Interviewer: The target is sulfurtransferase complex subunit TusB, from unclassified Nitrospirota.

Target sequence: MRKVLYILSKGPAPLSDVLLPKEASPGKDISFLLIQDAVSLEQVPGAQTYALVDDVRARNVRTRFPTVSYRDMLRMIFDADAVIAL

Starting nanobody, numbered sequentially: QVQLVESGGGLVQAGGSLRLSCTASGRSISDYHMAWFRQAPGKEREFLATVLWKKDITYYMDSVKGRFTISRDKGKNTVYLQMDSLKPEDTAVYYCTAIDSRTFDFLYWGQGTQVTVSS

In silico complex, binder last:
């Protein structure tokens, strides 16, 4: 099982130009981490999506996703087999 | 106890370069994940880059990727942040931090070094 972490940093406007996995891929455990302006996104393809709490607070936004700390973010990066920043 | 001391900050013109150093005392930096953060006036502390223990994985925030390079010199017990193509928005106090290799707890922080980029 390969762990793949997508880190999204950009807001909704340019997201249409970004190729994201639509469904779970066989043999891969896919997670999304929303940081910076991406913490405002409401629609992300995938079940495992998290938002960085520091960026949610800094932007004074609400998120429907569970939040994680920088500690959790670094653990996720360390544990991933691949990290894809978009 | 581990003490971290940042140095290398200063005033630089836009487009210029600086190399920040973070020297540790007490224990070897090879036992920790190391990271750089910055804080501009009136803003929250912002993560920039990390070099992760064991795997030597580096990760950079998009705002600095391609311009900043984190590295370490275990013999000098020092972690570096090479900053190229500096912009006025890079003006901030820069901090290094040592992170527990097992728990990912942020254990030690330096006192910071000021970087000011003039236009």
């Amino acid at each position: 099982m390969r762990k793949v972490l997508y880190i999204l940093s950009k807001g909704p406007a340019p997201l249409s130009d970004v190729l994201l996995p639509k469904e779970a891929s066989p043999g891969k455990d896919i997670s999304f981490l929303l940081i910076q302006d991406a913490v405002s996104l409401e629609q992300v393809p995938g079940a495992q999506t998290y938002a960085l709490v520091d960026d949610v607070r800094a932007r004074n936004v609400r998120t429907r996703f569970p939040t994680v700390s920088y500690r959790d973010m670094l653990r996720m990066i360390f544990d991933a087999d691949a990290v894809i920043a978009l | 106890q581990v003490q971290l001391v940042e140095s290398g900050g200063g005033l630089v013109q836009a487009g210029g370069s600086l190399r920040l150093s973070c020297t540790a005392s007490g224990r070897s930096i090879s036992d920790y994940h190391m990271a750089w953060f910055r804080q501009a006036p009136g803003k929250e502390r912002e993560f920039l880059a990390t070099v992760l223990w064991k795997k030597d994985i580096t990760y950079y925030m998009d705002s600095v990727k391609g311009r900043f390079t984190i590295s370490r010199d275990k013999g000098k017990n020092t972690v570096y942040l090479q900053m190229d193509s500096l912009k006025p928005e890079d003006t901030a106090v820069y901090y290094c931090t040592a992170i527990d290799s097992r728990t990912f707890d942020f254990l030690y922080w330096g006192q910071g070094t000021q970087v000011t980029v003039s236009s």

Designer: Every structure and binding outcome here is a computed prediction, not a measurement.

Interviewer: Round one changes the binder's T to S at position 103, D to M at 105 and F to R at 106. How does binding compare with the start?

Designer: It is predicted to be far worse, with no reliable pose. In the start, these CDR3 residues give a backbone hydrogen bond to target R75, a salt bridge to R71 and packing against Y70, R71 and L74. Removing an acid and adding a base near arginines may be costly, but no substitution is isolated.

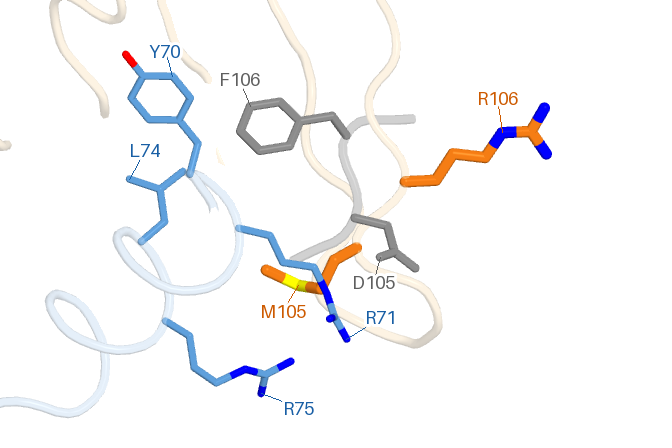
D to M at 105 and F to R at 106, on the earlier pose near target Y70, R71, L74 and R75, with old side chains gray, new ones orange and target residues blue. These views use one predicted model apiece and draw its polar contacts as dashes; the description keeps to bonds found in a majority of the models.

Interviewer: Would Y to R at position 59 disrupt binding?

Designer: Yes, severely, in the prediction, and no convincing pose emerges. This CDR2 tyrosine rests on target I7, I77 and V83, a hydrophobic patch that probably suits a ring better than a charge.

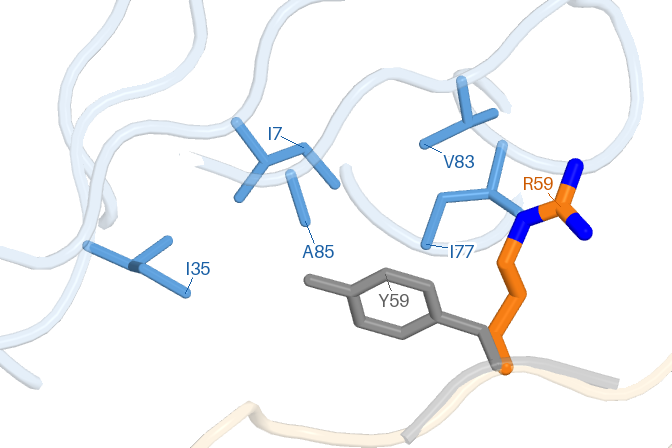
Y to R at 59, on the earlier pose near target I7, I35, I77, V83 and A85.

Interviewer: If I drop I to L at position 29, do I miss a better binder?

Designer: Yes, predicted binding improves, and this becomes the current lead. Neither residue at this CDR1 position steadily touches the target, and binder Y59 and F106 actually lose packing on target V83 and L74, respectively. The contacts don't explain the gain.

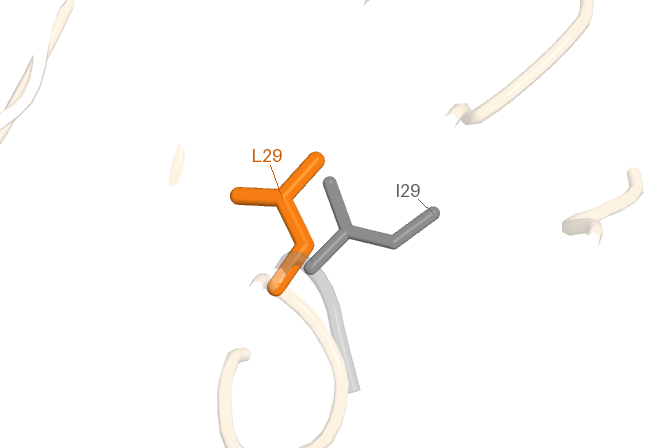
I to L at 29, with no target residue close enough to draw.

Interviewer: Does L to D at position 52 retain, exceed or fall short of the current lead's binding?

Designer: It is predicted to retain it, so the lead stays. The CDR2 leucine packs against target I77 and F78, while aspartate only grazes F78. Binder K55 also loses F78, but T50 picks it up and R45 gains a backbone hydrogen bond to target Y70, which may compensate.

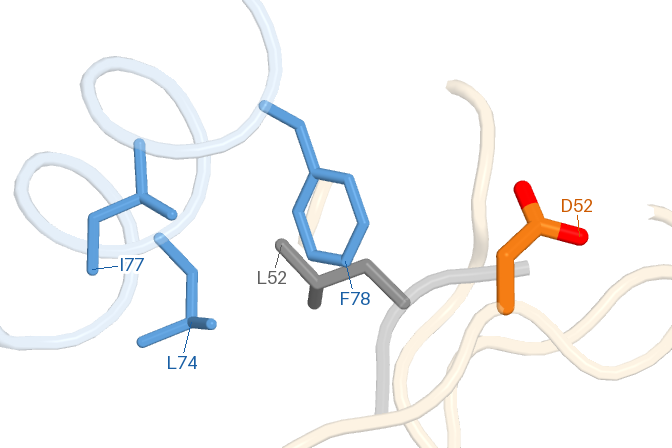
L to D at 52, beside target L74, I77 and F78.

Interviewer: After I to V at position 99, how does binding compare?

Designer: It is predicted to be much worse, without a dependable pose. This CDR3 isoleucine only brushes target L74, so that contact hardly explains the cost of losing one carbon. Perhaps it supports the loop.

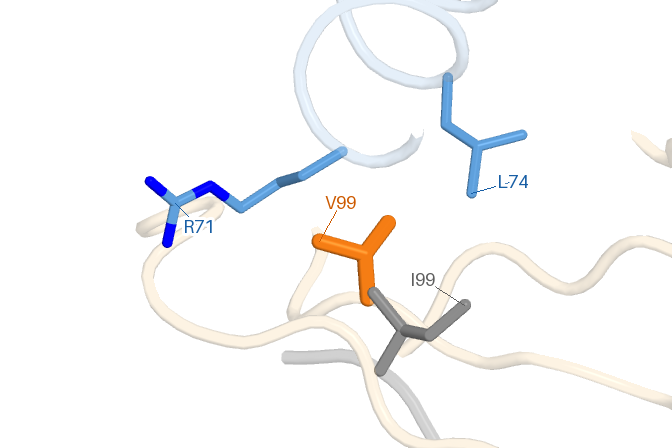
I to V at 99, near target R71 and L74.

Interviewer: Would L to T at position 52, I to N at 57 and D to Q at 105 disrupt binding?

Designer: Yes, the predicted loss is large. Binder T52 keeps target F78 but loses I77, and N57 gives up isoleucine's light contact with both. Neutral Q105 cannot form the salt bridge to target R71. Any of these could contribute.

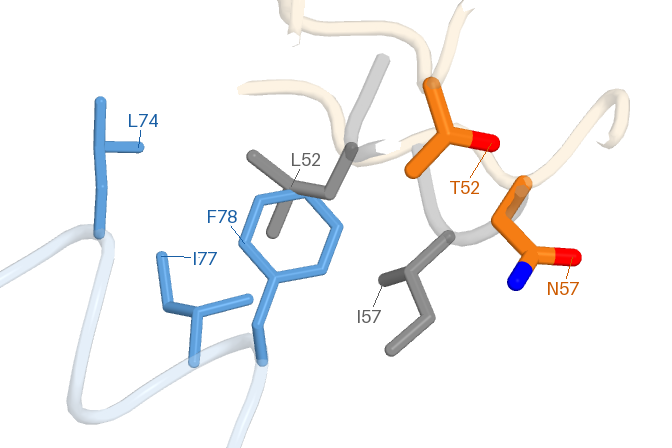
L to T at 52 and I to N at 57, near target L74, I77 and F78.

Interviewer: Suppose I skip K to R at position 55, I to M at 99 and F to D at 106. Am I missing an improvement?

Designer: No, predicted binding drops sharply. The pose shifts, and binder M99 reaches target R71, L74, R75 and F78. But R55 loses lysine's packing and hydrogen bond with F78, and D106 only skims R71, where phenylalanine covered it and Y70. New packing at one position doesn't guarantee a better interface.

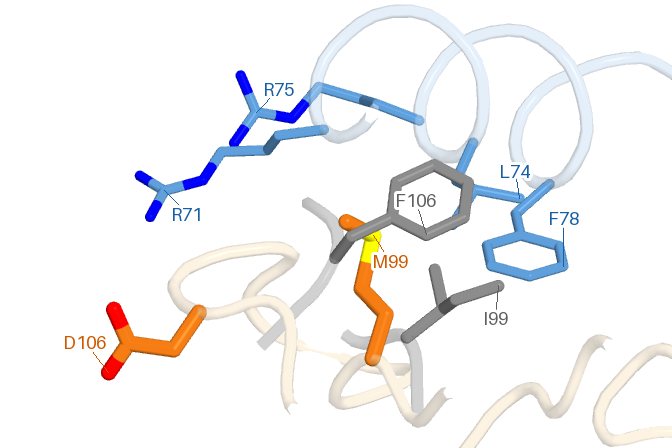
I to M at 99 and F to D at 106, with the old binder on the new pose, near target R71, L74, R75 and F78.

Interviewer: Does W to E at position 53 match, beat or trail the current lead?

Designer: It trails far behind in predicted binding. Tryptophan only grazes target F78, and glutamate makes no steady contact. Binder K55 loses its hold on F78, and D62 its hydrogen bond to target S9, so the ring may help shape CDR2.

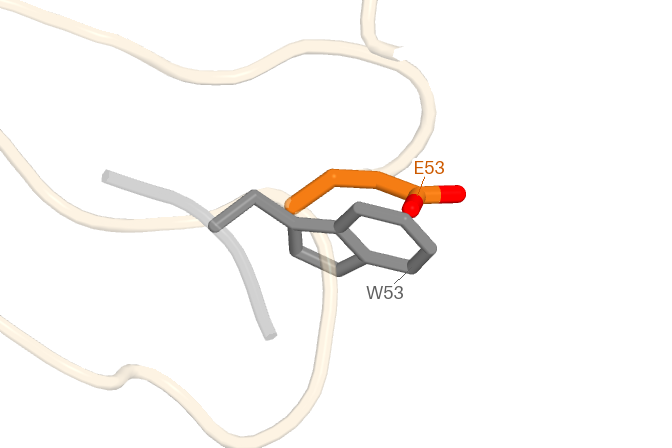
W to E at 53, with no target residue close enough to draw.

Interviewer: How does binding compare after K to G at position 55, F to Y at 104 and D to E at 105?

Designer: It is predicted to be far weaker, and the pose is uncertain. Glycine removes the side chain that holds target F78. Tyrosine adds a hydroxyl to a ring nestled among target R71, L74, R75 and F78, and glutamate lengthens R71's acidic partner. I can't separate their effects.

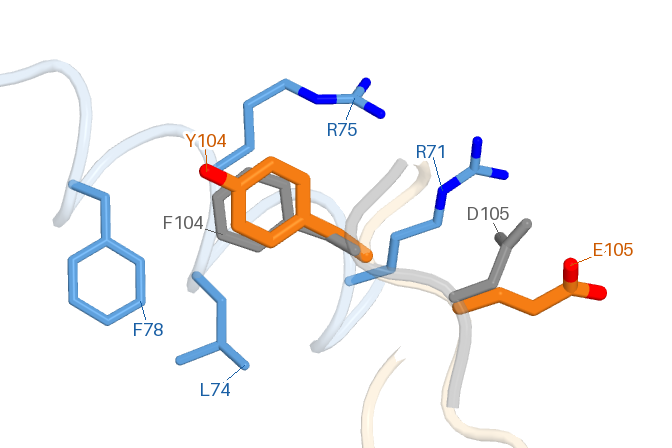
F to Y at 104 and D to E at 105, near target R71, L74, R75 and F78.

Interviewer: Would D to L at position 105 disrupt binding?

Designer: Yes, predicted binding falls steeply. The salt bridge to target R71 gives way to a backbone hydrogen bond, and the pose shifts. This lone substitution suggests that aspartate matters here, probably through its charge and perhaps its short reach.

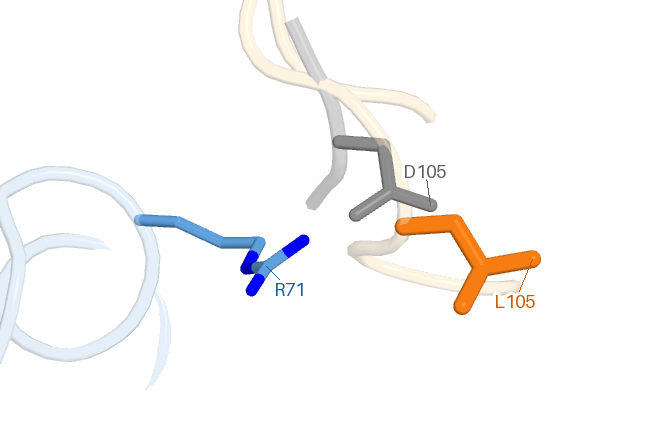
D to L at 105, beside target R71.

Interviewer: I'm tempted to drop Y to A at position 59. Would I lose a better binder?

Designer: No, it is predicted to bind far worse. Alanine keeps target I77 but loses I7, and binder D62 lets go of target S9. Together with the arginine result, this suggests the patch wants a large, uncharged side chain.

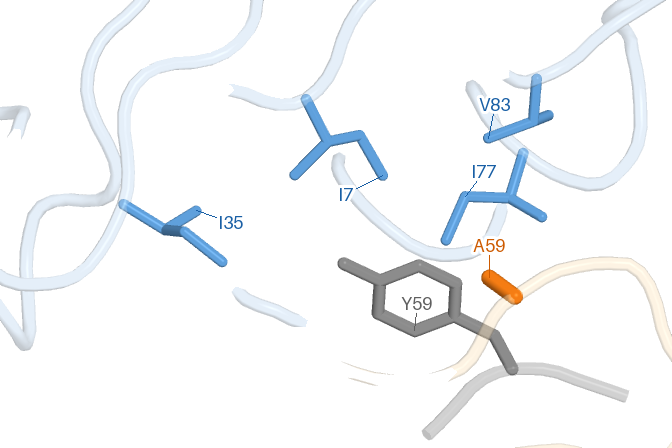
Y to A at 59, near target I7, I35, I77 and V83.

Interviewer: Take T to V at position 50, Y to H at 59 and F to Y at 104. Is binding retained, exceeded or reduced?

Designer: Greatly reduced, by prediction, with no trustworthy pose. Valine removes the hydroxyl from a CDR2 residue touching target L74, histidine offers I7 and I77 a smaller, more polar ring, and tyrosine again adds polarity near F78. The responsibility could be shared.

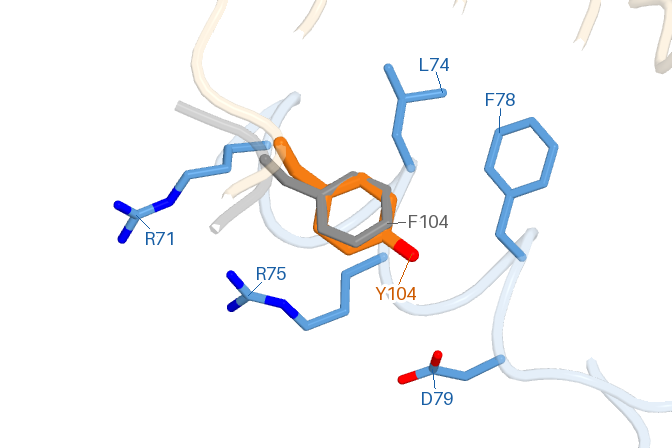
F to Y at 104, near target R71, L74, R75, F78 and D79.

Interviewer: How does the binder compare after W to I at position 53, T to D at 103 and F to T at 104?

Designer: Its predicted binding is much poorer, in a shifted pose. Binder I53 loses the light touch on target F78, and D103 loses the backbone hydrogen bond to R75. T104 keeps only R75 from phenylalanine's broad footprint. Lost aromatic surface is a plausible cause.

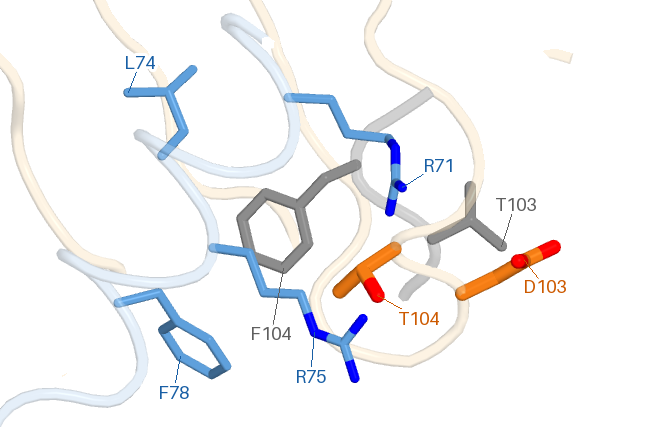
T to D at 103 and F to T at 104, near target R71, L74, R75 and F78.

Interviewer: Would L to D at position 52, D to R at 100 and S to P at 101 disrupt binding?

Designer: No, predicted binding improves, and all three join L29 in the current lead. Binder D52 again trades packing on target I77 and F78 for a slight touch on F78. CDR3 positions 100 and 101 make no steady contact before or after.

The pose shifts: binder A35 and F37 gain target L74 and R45 makes a backbone hydrogen bond to Y70, while F47 leaves Y70 and T50 leaves L74. Since D52 alone makes little difference, the CDR3 pair may reshape the loop, with or without its help.

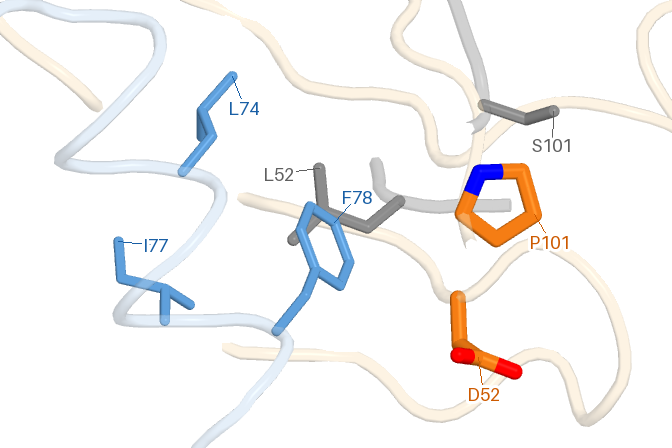
L to D at 52 and S to P at 101, with target L74, I77 and F78.

Interviewer: If I leave out A to L at position 35, F to G at 104 and L to D at 107, do I miss a better binder?

Designer: No, predicted binding is far worse, with no credible pose. In the lead, binder A35 touches target L74, F104 covers R75 and F78, and L107 lies against Y70, R71 and L74. These substitutions may respectively crowd the interface, leave a cavity and bury a charge.

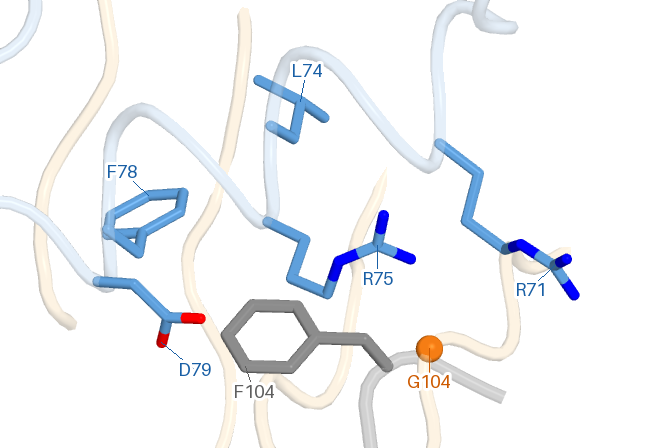
F to G at 104, on the earlier pose near target R71, L74, R75, F78 and D79.

Interviewer: Does D to G at position 56 retain, exceed or fall short of the lead's binding?

Designer: It is predicted to fall far short. Neither residue steadily meets the target, so contacts offer no explanation. Glycine might loosen CDR2.

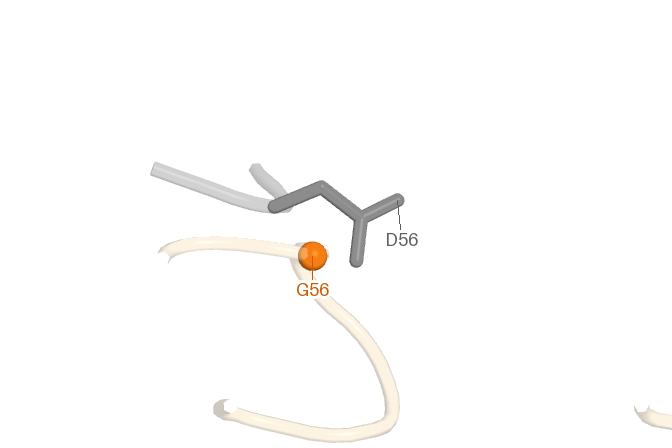
D to G at 56, with no target residue close enough to draw.

Interviewer: And how does T to P at position 58 compare?

Designer: Predicted binding is much worse, and no reliable pose appears. Threonine has no steady target contact, but proline restricts the backbone and removes its hydrogen-bond donor, possibly distorting the stretch that carries binder Y59.

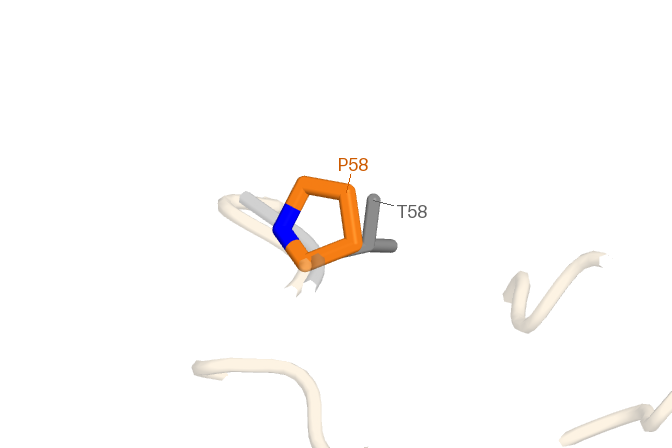
T to P at 58, with no target residue close enough to draw.

Interviewer: Would D to A at position 52 disrupt binding?

Designer: Yes, the predicted decline is large. Alanine packs against target F78, which aspartate only brushes, and binder F104 gains target L74 while A35 loses it. These contacts don't explain the result. With leucine and aspartate comparable earlier, I can't claim that charge is required.

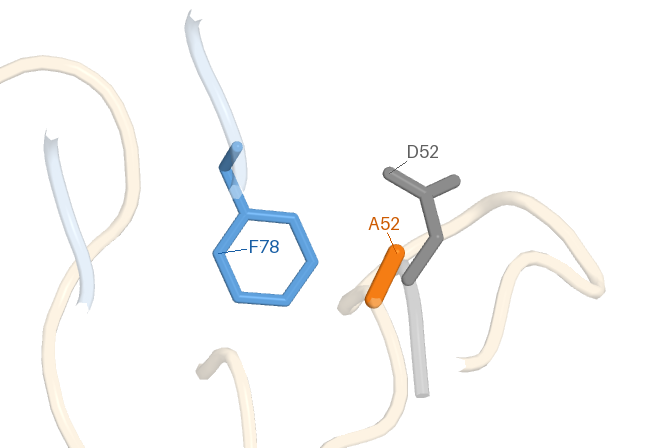
D to A at 52, beside target F78.

Interviewer: Which design comes out best?

Designer: The round fourteen design, with I to L at position 29, L to D at 52, D to R at 100 and S to P at 101. It is predicted to bind far better than the start, with a confidently modelled interface.

Final sequence: QVQLVESGGGLVQAGGSLRLSCTASGRSLSDYHMAWFRQAPGKEREFLATVDWKKDITYYMDSVKGRFTISRDKGKNTVYLQMDSLKPEDTAVYYCTAIRPRTFDFLYWGQGTQVTVSS

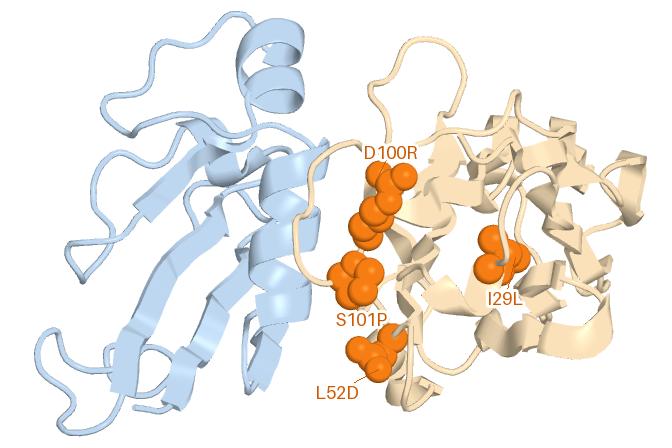
The final complex, with the target pale blue, the binder pale orange and side chains that differ from the start as orange spheres.

Interviewer: So what does this target want from a binder?

Designer: The predictions favor aromatic and hydrophobic cover for the target's helical face from Y70 to F78. Binder F37, F47, L107 and W109, with the small A35, share Y70, M73, L74 and I77. Binder H33, T50 and F104 meet F78, and F104 also covers R75. Binder Y59 and M61 reach the strand residues V83 and I7.

Among polar contacts, binder R45 makes a backbone hydrogen bond to target Y70, and E44 forms a salt bridge with target R59, despite lying near the like-charged D55. Aspartate is favored at binder position 105, although its final link to target R71 is a backbone hydrogen bond.

The predictions argue against shrinking or charging binder Y59, and against replacing F104, though that is tested only in combinations. They also favor keeping W53, D56, T58 and I99, and avoiding alanine at 52. Residues that make little contact can still matter greatly, perhaps by shaping the loops.